A minibinder on the helical face of a muconolactone isomerase domain protein

The surface this binder covers is mostly one helical stretch of the target, together with a few strand residues close by. Much of it is greasy, with some aromatic rings and charged side chains mixed in. The target is a muconolactone isomerase domain-containing protein from Bacteria, and the binder is a minibinder of 87 residues. No experiment stands behind what follows: the structures and the binding outcomes alike are computed, not measured.

Target sequence: MIAIGHLTESGLSPTDRHSVMLQEVPATLKLYLDGKIDQWFAKPDQTGVIFILNVTDVEEAKNLLEALPLGIAGMMEFDLIPVGPLSPLRMLIS

Starting binder sequence: SGEAEEALSEEAREAKKKLLELLKIMKDLLKKAGSSKAEKIEEMIRFFEEGDDDPGAGDILYNWMASDPEVKKVLREAKKIYLAERQ

The predicted pose of the binder on its target:
């Protein structure tokens, strides 16, 4: 699953975000170590983040991301895009 | 309630402990590679251990892990080492 994170109006304020980011970094890394986050990337416009999640259930993904400190603070919101494997390509070969 | 806040605080403390263990592995890998980023990681370890008044440290580390190819490669290796020691 792909999660596209958007900083909200309050999340774009560096002063307001700084204290939350001290909690956000370890919380995000815990999801990474637990295998829930596979990769993450900064958006080039610096307005958010993209997560590649090892989670297939949309409600589970939403709950995990909304429980992060930025989510609790209302400083980041996520758009979730379910993605699947390239299974049709294998069937085309056979 | 205060019980929920205490549980959240304990979970946050455990996450911080795991972060620090991972950063120490990353520092050692960067130092072995001769990267000057090892010194910056050591500075970040101090910020998270001592609760320094550097308000930007969280943003800096978050953006490094999200954007810097060297840091991302080292983070992946450090995760493998961290998990191997726990499994």
């Amino acid at each position: 699953m792909i999660a596209i994170g958007h900083l909200t109006e309050s999340g774009l304020s560096p002063t307001d975000r700084h204290s939350v980011m001290l909690q956000e970094v370890p919380a995000t890394l815990k999801l990474y170590l637990d295998g829930k986050i596979d990769q993450w990337f900064a958006k080039p416009d610096q307005t958010g983040v993209i997560f590649i999640l090892n989670v297939t259930d949309v409600e589970e993904a939403k709950n995990l991301l909304e429980a992060l400190p930025l989510g609790i603070a209302g400083m980041m919101e996520f758009d979730l895009i379910p993605v699947g494997p390239l299974s049709p390509l294998r069937m085309l070969i056979s | 309630s205060g019980e929920a806040e205490e549980a959240l605080s304990e979970e946050a403390r455990e996450a911080k402990k795991k972060l620090l263990e991972l950063l120490k592995i990353m520092k050692d890998l960067l130092k072995k590679a001769g990267s000057s980023k090892a010194e910056k990681i050591e500075e970040m370890i101090r910020f998270f251990e001592e609760g320094d008044d550097d308000p930007g440290a969280g943003d800096i580390l978050y953006n490094w892990m999200a954007s810097d190819p060297e840091v991302k490669k080292v983070l992946r290796e450090a995760k493998k080492i961290y998990l191997a020691e726990r499994q």

On the target, the helical stretch runs from R17 to D34, and the nearby strand residues include W40, F41, A42 and V49. M21, L22, V25, P26, L29 and L33 offer carbon-rich side chains, Y32, W40 and F41 add aromatic rings, and R17, E24, K30 and D34 carry charge.

In the starting model, the binder's helix 1 lays A15, K18, L19 and L22 along the target's helical stretch. Helix 2 adds F48, against the target's L22 and V25. Helix 3 brings D59, which forms a salt bridge with the target's R17, along with L61, Y62, M65 and A66. Helix 4 supplies K72, L75, K79 and Y82. Each variant below is built on the running best, meaning the best design found up to that point.

Relative to the running best, here the starting design, would the paired swaps F47V and F48Y on helix 2 be expected to raise or lower binding to the target?

Prediction: Raise it, most likely. F47 has no steady contact with the target, and V47 only grazes the target's L22. F48 rests against the target's L22 and V25; Y48 instead touches L22 and P26, and its side chain hydrogen-bonds to the backbone of L22. The added polar group may help, since it keeps the ring and gains a hydrogen bond, but the two swaps are not separated here. Binder M65 also picks up the target's V25. Both swaps are carried forward.

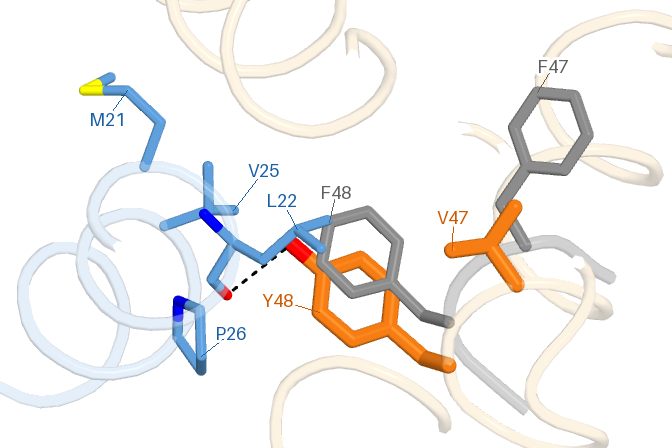
Close-up of F48Y and F47V near the target's M21, L22, V25 and P26, with the old side chains in gray, the new ones in orange and the target's residues in blue. These views use one predicted model apiece and draw its polar contacts as dashes; the discussion ignores those that don't recur across predictions.

Indicate whether L22V, on the binder's helix 1, raises, lowers, or preserves predicted binding to the target.

Prediction: Raises it. V22 is smaller than L22 but still touches the same two target residues, L29 and L33. Elsewhere, binder A66 gains contact with W40, while M65 and L75 both lose contact with L29. The contacts do not explain the gain, as more are lost than won. L22V joins the running best.

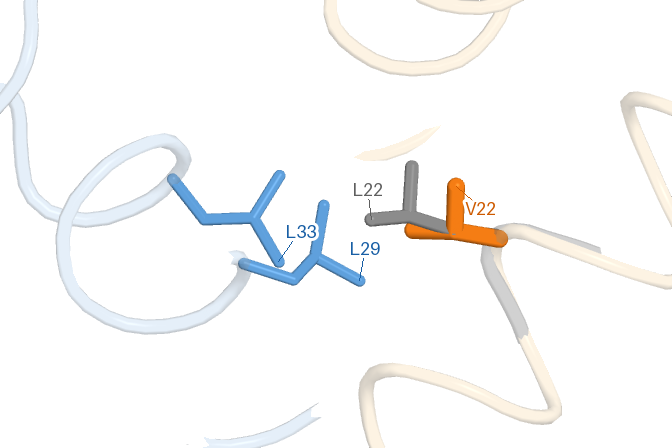
Close-up of L22V beside the target's L29 and L33.

Does Y48L, on helix 2, bring about stronger predicted binding than that of the running best?

Prediction: No, binding weakens. Y48 hydrogen-bonds through its side chain to the backbone of the target's L22 and rests against L22 and P26. L48 does little more than brush L22, and binder A15 loses its contact with K30. Leucine has no polar group to make the hydrogen bond, which probably accounts for part of the drop. The running best keeps Y48.

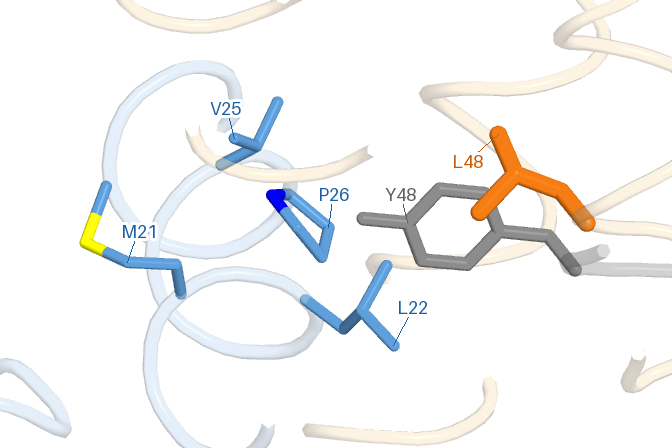
Close-up of Y48L near the target's M21, L22, V25 and P26.

Would K16R, on helix 1, be expected to strengthen how the binder grips the target?

Prediction: No, binding stays roughly where it was. K16 makes only marginal contact with the target's P26, and so does R16. Both side chains are long and positively charged, so a near-neutral result is unsurprising. The swap is not carried forward.

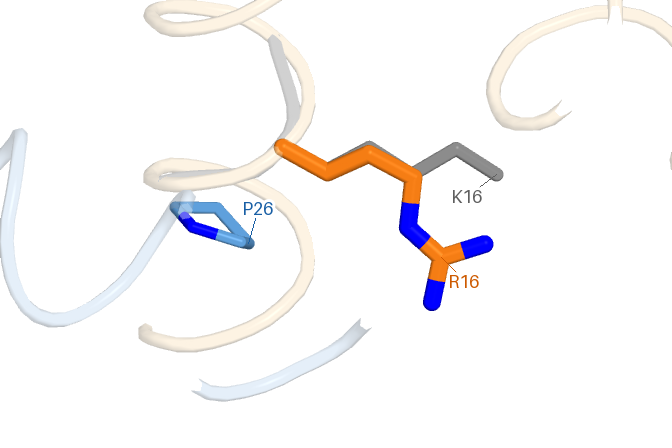
Close-up of K16R near the target's P26.

Relative to the running best, would G56Y and D59E, both on helix 3, be expected to raise or lower binding to the target?

Prediction: Neither; the pair would likely leave binding about the same. G56 scarcely meets the target's H18, whereas Y56 rests against it. D59 holds a salt bridge with R17 and also touches M21; E59 keeps the salt bridge but loses M21. The preserved negative charge may be why little changes at position 59, though the pair cannot show what each swap does alone. The running best stays as it was.

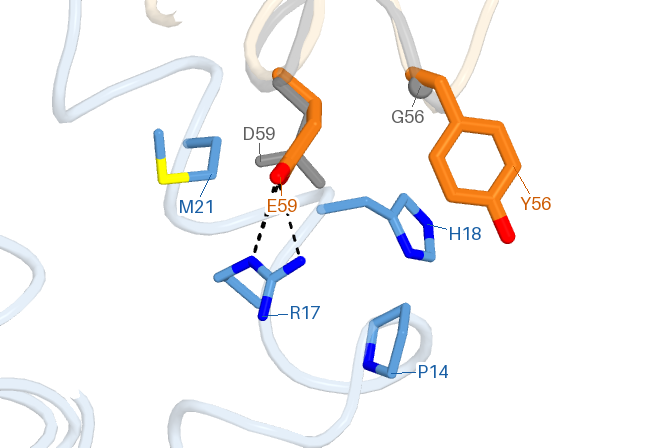
Close-up of D59E and G56Y near the target's P14, R17, H18 and M21.

Indicate whether D59L together with A66L, both on helix 3, raises, lowers, or preserves predicted binding to the target.

Prediction: Raises it. D59 gives up its salt bridge with the target's R17, and L59 keeps the contact with M21 and adds H18. A66 rests against W40, F41 and A42 and shares a backbone-to-backbone hydrogen bond with A42. L66 keeps the three side-chain contacts and adds V49, though that hydrogen bond is no longer listed. Binder M65 regains L29, while P55 loses H18. Greater greasy contact is a likely reason, but this variant alone cannot say which swap matters more. Both are carried forward.

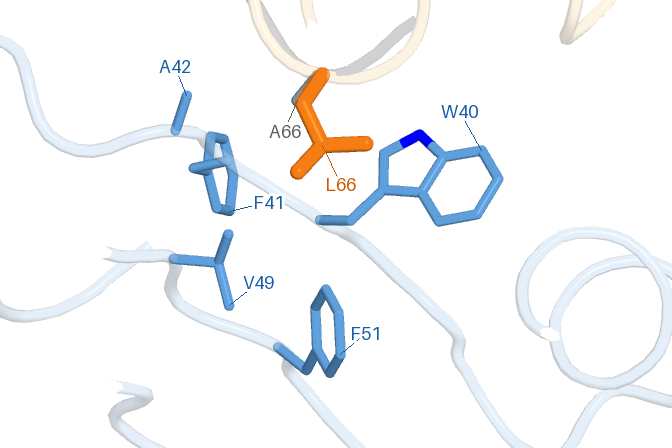
Close-up of A66L near the target's W40, F41, A42, V49 and F51.

Does A15F, on helix 1, bring about stronger predicted binding than that of the running best?

Prediction: No, binding weakens, and by a large margin. A15 touches the target's P26 and K30; F15 touches only K30. The neighboring binder residue L19 also loses its contact with V25. Phenylalanine is much bulkier than alanine, so the likely problem is too little room at this spot. The running best keeps A15.

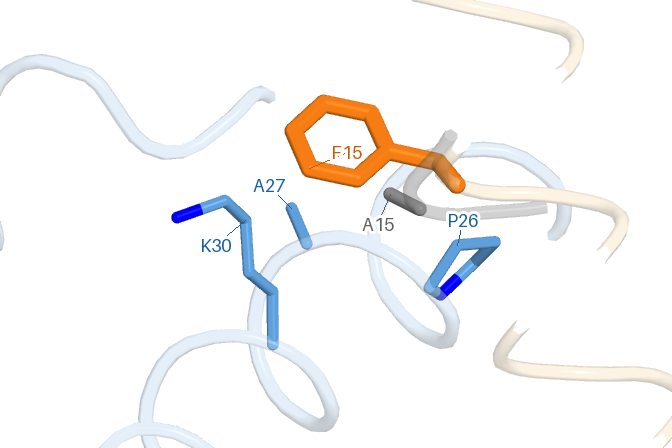
Close-up of A15F near the target's P26, A27 and K30.

Would E11Y on helix 1, paired with Y48I on helix 2, be expected to strengthen how the binder grips the target?

Prediction: No, it weakens the grip by a large margin. E11 has no steady contact with the target, and Y11 gains one with K30. Y48, however, gives up its side-chain hydrogen bond to the backbone of the target's L22 and its contacts with L22 and P26, and I48 has no steady contact at all. Isoleucine, like leucine, lacks the polar group, which fits a loss at this position, although E11Y may contribute too. Neither swap is kept.

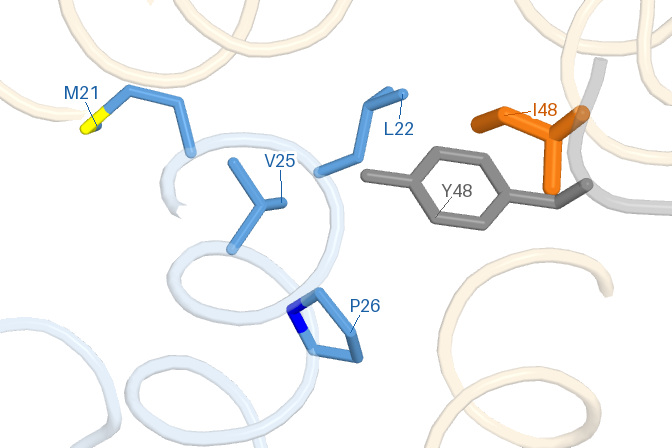
Close-up of Y48I near the target's M21, L22, V25 and P26.

Relative to the running best, would A7G on helix 1, together with L66A on helix 3, be expected to raise or lower binding to the target?

Prediction: Lower it, most likely. Residue 7 has no steady contact with the target before or after. L66 touches W40, F41, A42 and V49, and A66 keeps all of these but V49. Binder K18 gains L33, which evidently does not make up the difference. The smaller alanine side chain offers less greasy surface, a plausible cause, though A7G could also matter. The running best is unchanged.

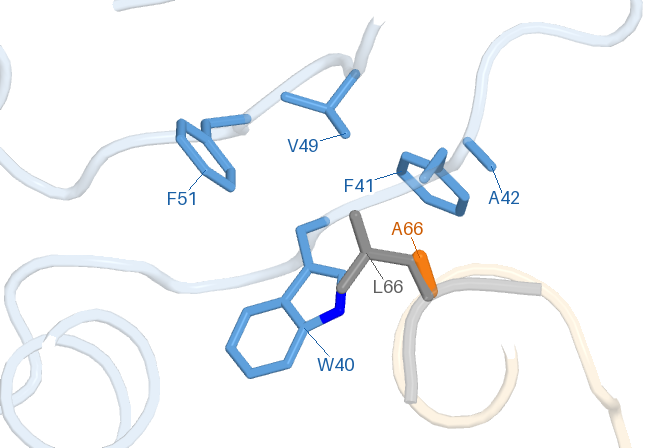
Close-up of L66A near the target's W40, F41, A42, V49 and F51.

Indicate whether G56Y with L66A, both on helix 3, raises, lowers, or preserves predicted binding to the target.

Prediction: Lowers it. Y56 settles against the target's H18, which G56 hardly reached, and binder K72 gains F41. Against that, A66 again lacks the contact with V49 that L66 makes, and M65 loses both its contact with L29 and its backbone hydrogen bond to W40. L66A now appears in two weakened pairs with different partners, so it is the likelier cause, though not a proven one. L66 stays in the running best.

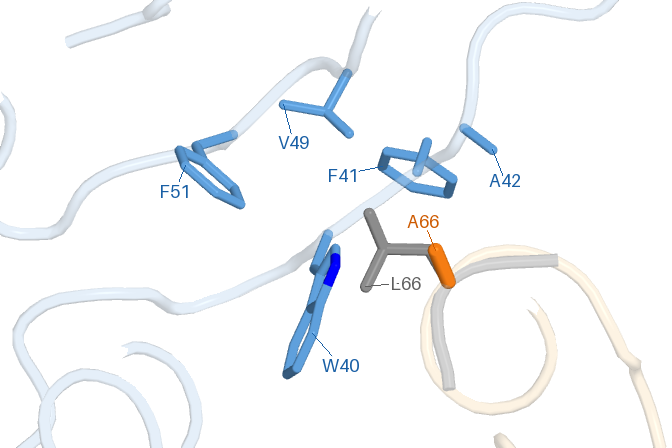
Close-up of L66A, made here alongside G56Y, near the target's W40, F41, A42, V49 and F51.

Does the pair L20I, on helix 1, and W64M, on helix 3, bring about stronger predicted binding than that of the running best?

Prediction: No; binding about matches the running best. None of the four side chains, old or new, has a steady contact with the target. Each swap also replaces one largely greasy residue with another, so a small effect is reasonable. Neither is carried forward.

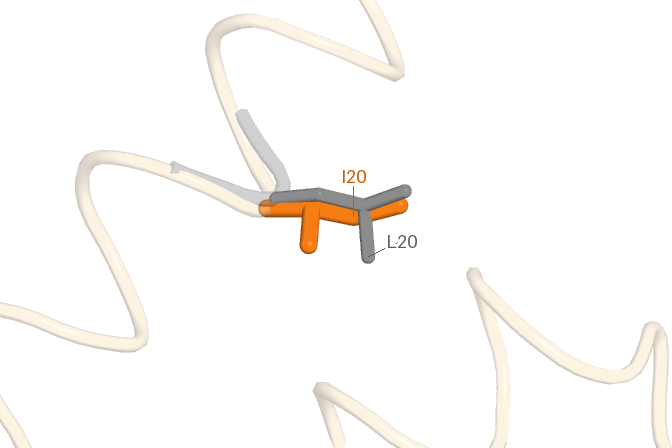
Close-up of L20I, with no target residue close enough to be drawn.

Would Y62F on helix 3, made with K79P on helix 4, be expected to strengthen how the binder grips the target?

Prediction: No, it weakens the grip by a large margin. Y62 touches the target's M21, E24, V25, T28 and V49. K79 hydrogen-bonds through its side chain to the backbone of Y32 and rests against Y32 and L33. After the swaps, neither F62 nor P79 can be placed reliably in the model. Proline tends to disrupt helices, so K79P is a natural suspect, but the pair does not reveal how much Y62F adds. The running best retains Y62 and K79.

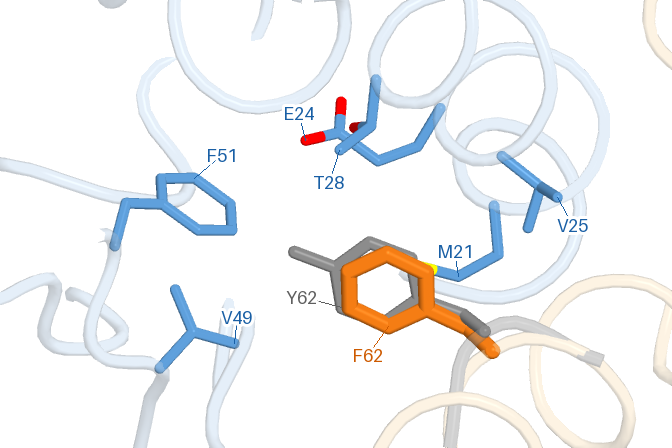
Close-up of Y62F near the target's M21, E24, V25, T28, V49 and F51.

Relative to the running best, would L83I, on helix 4, be expected to raise or lower binding to the target?

Prediction: Neither; it would likely leave binding about the same. L83 just reaches the target's L33, and I83 does the same. The two side chains have the same size and greasy character, which suits the flat result. The running best keeps L83.

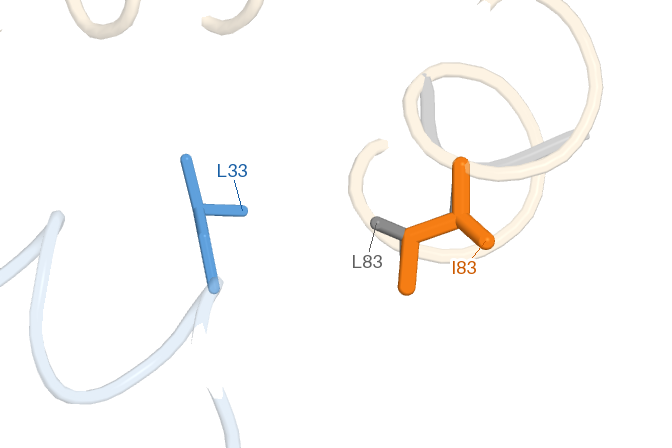
Close-up of L83I near the target's L33.

Indicate whether G56Y with W64M, both on helix 3, raises, lowers, or preserves predicted binding to the target.

Prediction: Preserves it, or very nearly. Y56 gains a fuller contact with the target's H18 than G56 has, while residue 64 has no steady contact in either form. The extra contact with H18 brings no visible benefit, and the contacts do not say why. Both swaps are left out of the running best.

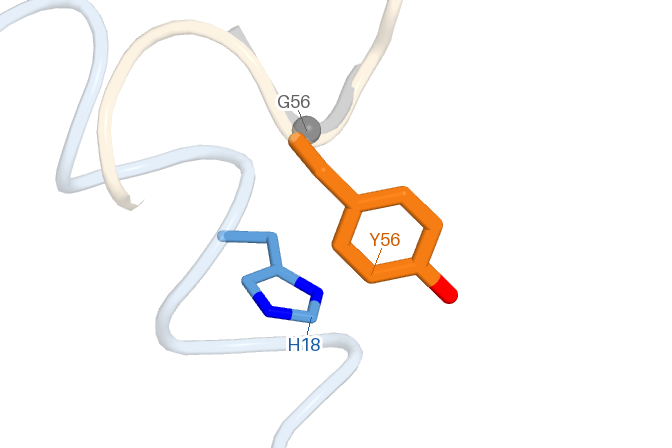
Close-up of G56Y near the target's H18.

Does the pair L59D and S67Q, on helix 3, bring about stronger predicted binding than that of the running best?

Prediction: No; binding about matches the running best. L59 touches the target's H18 and M21. D59 keeps M21 and forms a salt bridge with R17, while binder P55 takes up contact with H18. S67 only skims A42, and the longer Q67 rests against it. The charge pair may offset the lost greasy contact, although S67Q could also play a part. The running best keeps L59 and S67.

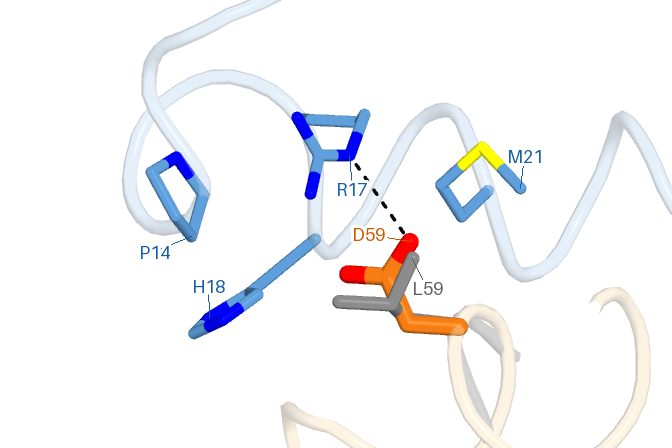
Close-up of L59D near the target's P14, R17, H18 and M21.

Would K16Y on helix 1, together with L59N on helix 3, be expected to strengthen how the binder grips the target?

Prediction: No, binding stays roughly where it was. Y16 makes a fuller contact with the target's P26 than K16 does. L59 gives up H18, and N59 keeps M21 while its side chain hydrogen-bonds to the backbone of P14. Binder K18 gains L33 and P55 gains H18. A polar contact may be standing in for a greasy one at position 59, but the pair leaves that unsettled. Neither swap is carried forward.

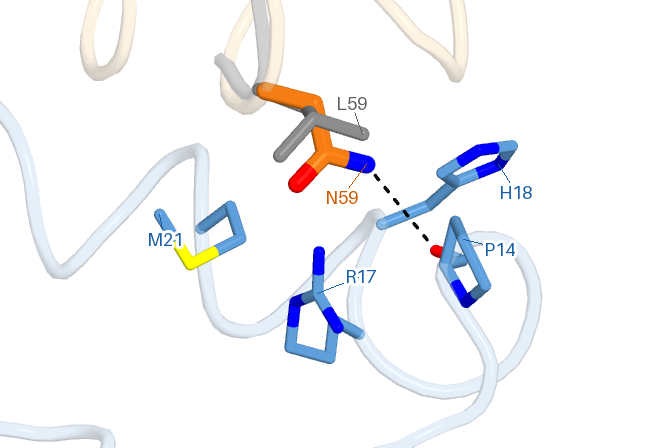
Close-up of L59N near the target's P14, R17, H18 and M21.

Relative to the running best, would K18R on helix 1, paired with M65V on helix 3, be expected to raise or lower binding to the target?

Prediction: Lower it, most likely. K18 has only light contact with the target's K30, L33 and D34. R18 rests against L33 and forms a salt bridge with D34, but its positive charge also lies close to that of K30. M65 touches L29 and W40; the shorter V65 keeps W40 and the backbone hydrogen bond to it, but loses L29. Binder Y62 loses T28 as well. Valine's smaller reach may be to blame, yet K18R cannot be ruled out. The running best stands.

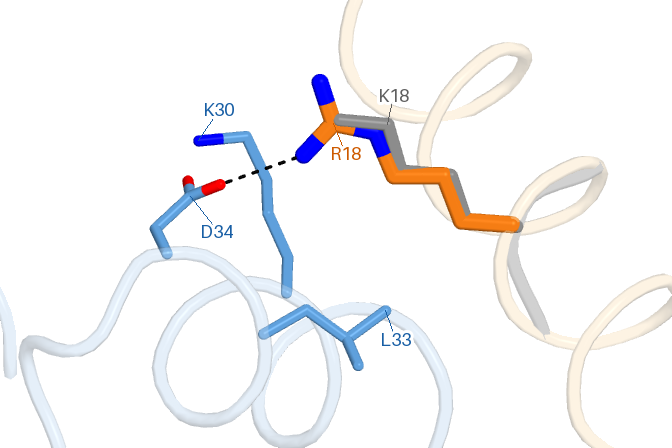
Close-up of K18R near the target's K30, L33 and D34.

Indicate whether M65P, on helix 3, raises, lowers, or preserves predicted binding to the target.

Prediction: Lowers it, by a large margin. M65 touches the target's L29 and W40 and makes a backbone hydrogen bond to W40. P65 has no steady contact with the target, and binder L66 loses V49. K18 gains L33, which is small compensation. Proline is a poor fit within a helix, so local disruption is the likely reason. The running best keeps M65.

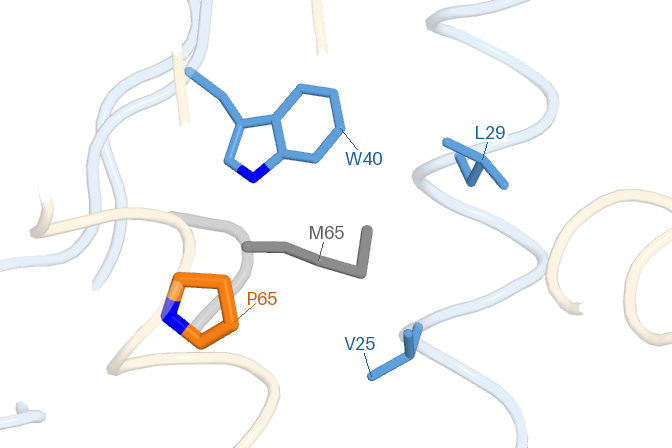
Close-up of M65P near the target's V25, L29 and W40.

Does R76Q, on helix 4, bring about stronger predicted binding than that of the running best?

Prediction: No; binding about matches the running best. R76 and Q76 alike make only slight contact with the target's Y32. The swap removes a positive charge, but with so little contact at stake, that probably matters little. R76 stays.

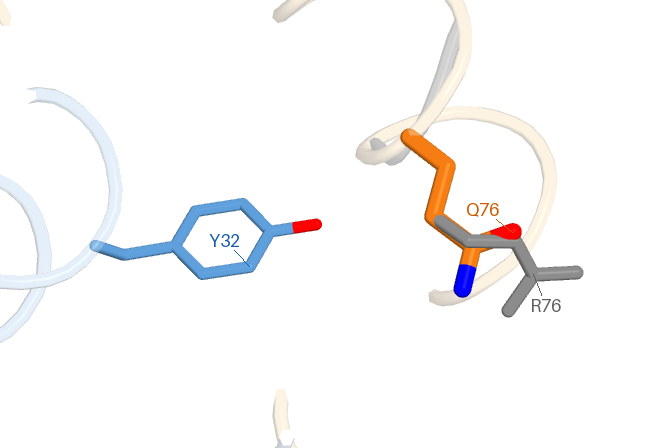
Close-up of R76Q near the target's Y32.

The best design overall is therefore the one carrying F47V, F48Y, L22V, D59L and A66L. It is predicted to bind far better than the starting design, and its modelled interface is confident.

Final binder sequence: SGEAEEALSEEAREAKKKLLEVLKIMKDLLKKAGSSKAEKIEEMIRVYEEGDDDPGAGLILYNWMLSDPEVKKVLREAKKIYLAERQ

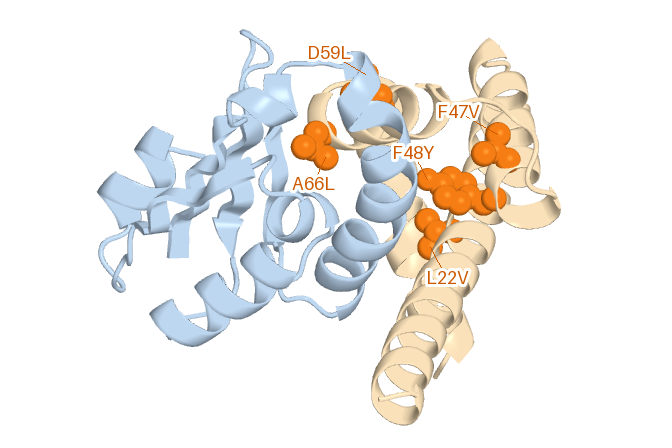
The whole final complex, with the target in pale blue, the binder in pale orange and the side chains that differ from the start shown as orange spheres.

What does this target want from a binder? The predictions favor a greasy core with a few well-placed polar contacts. At position 48, tyrosine does better than leucine, and isoleucine fares badly in a pair; tyrosine's advantage over phenylalanine is less certain, because that swap came with F47V. Position 66 favors leucine over alanine against the target's W40, F41, A42 and V49, a lesson supported by several pairs but never by a single swap. Position 65 suits methionine, which reaches L29 and W40; proline is strongly disfavored there, and valine is doubtful.

On helix 1, position 15 calls for a small side chain beside P26 and K30, since phenylalanine is predicted to cost a great deal. Position 22 favors valine over leucine. Y62 and K79 make many of the modelled contacts and are best kept, although their swaps were only tried together. L19, L61, K72, L75 and Y82 also touch the target in the final model, but no variant tests them.

Other positions look forgiving. Position 59 accepts leucine, aspartate or asparagine with little predicted change, at least in the pairs tried, and swaps at 16, 20, 56, 64, 76 and 83 bring no clear gain. What the predictions advise against is proline at a helix position that meets the target, bulk where alanine fits closely, and the loss of tyrosine's polar group at position 48. They also caution that an added contact, even a salt bridge, does not by itself mean that tighter binding will be predicted.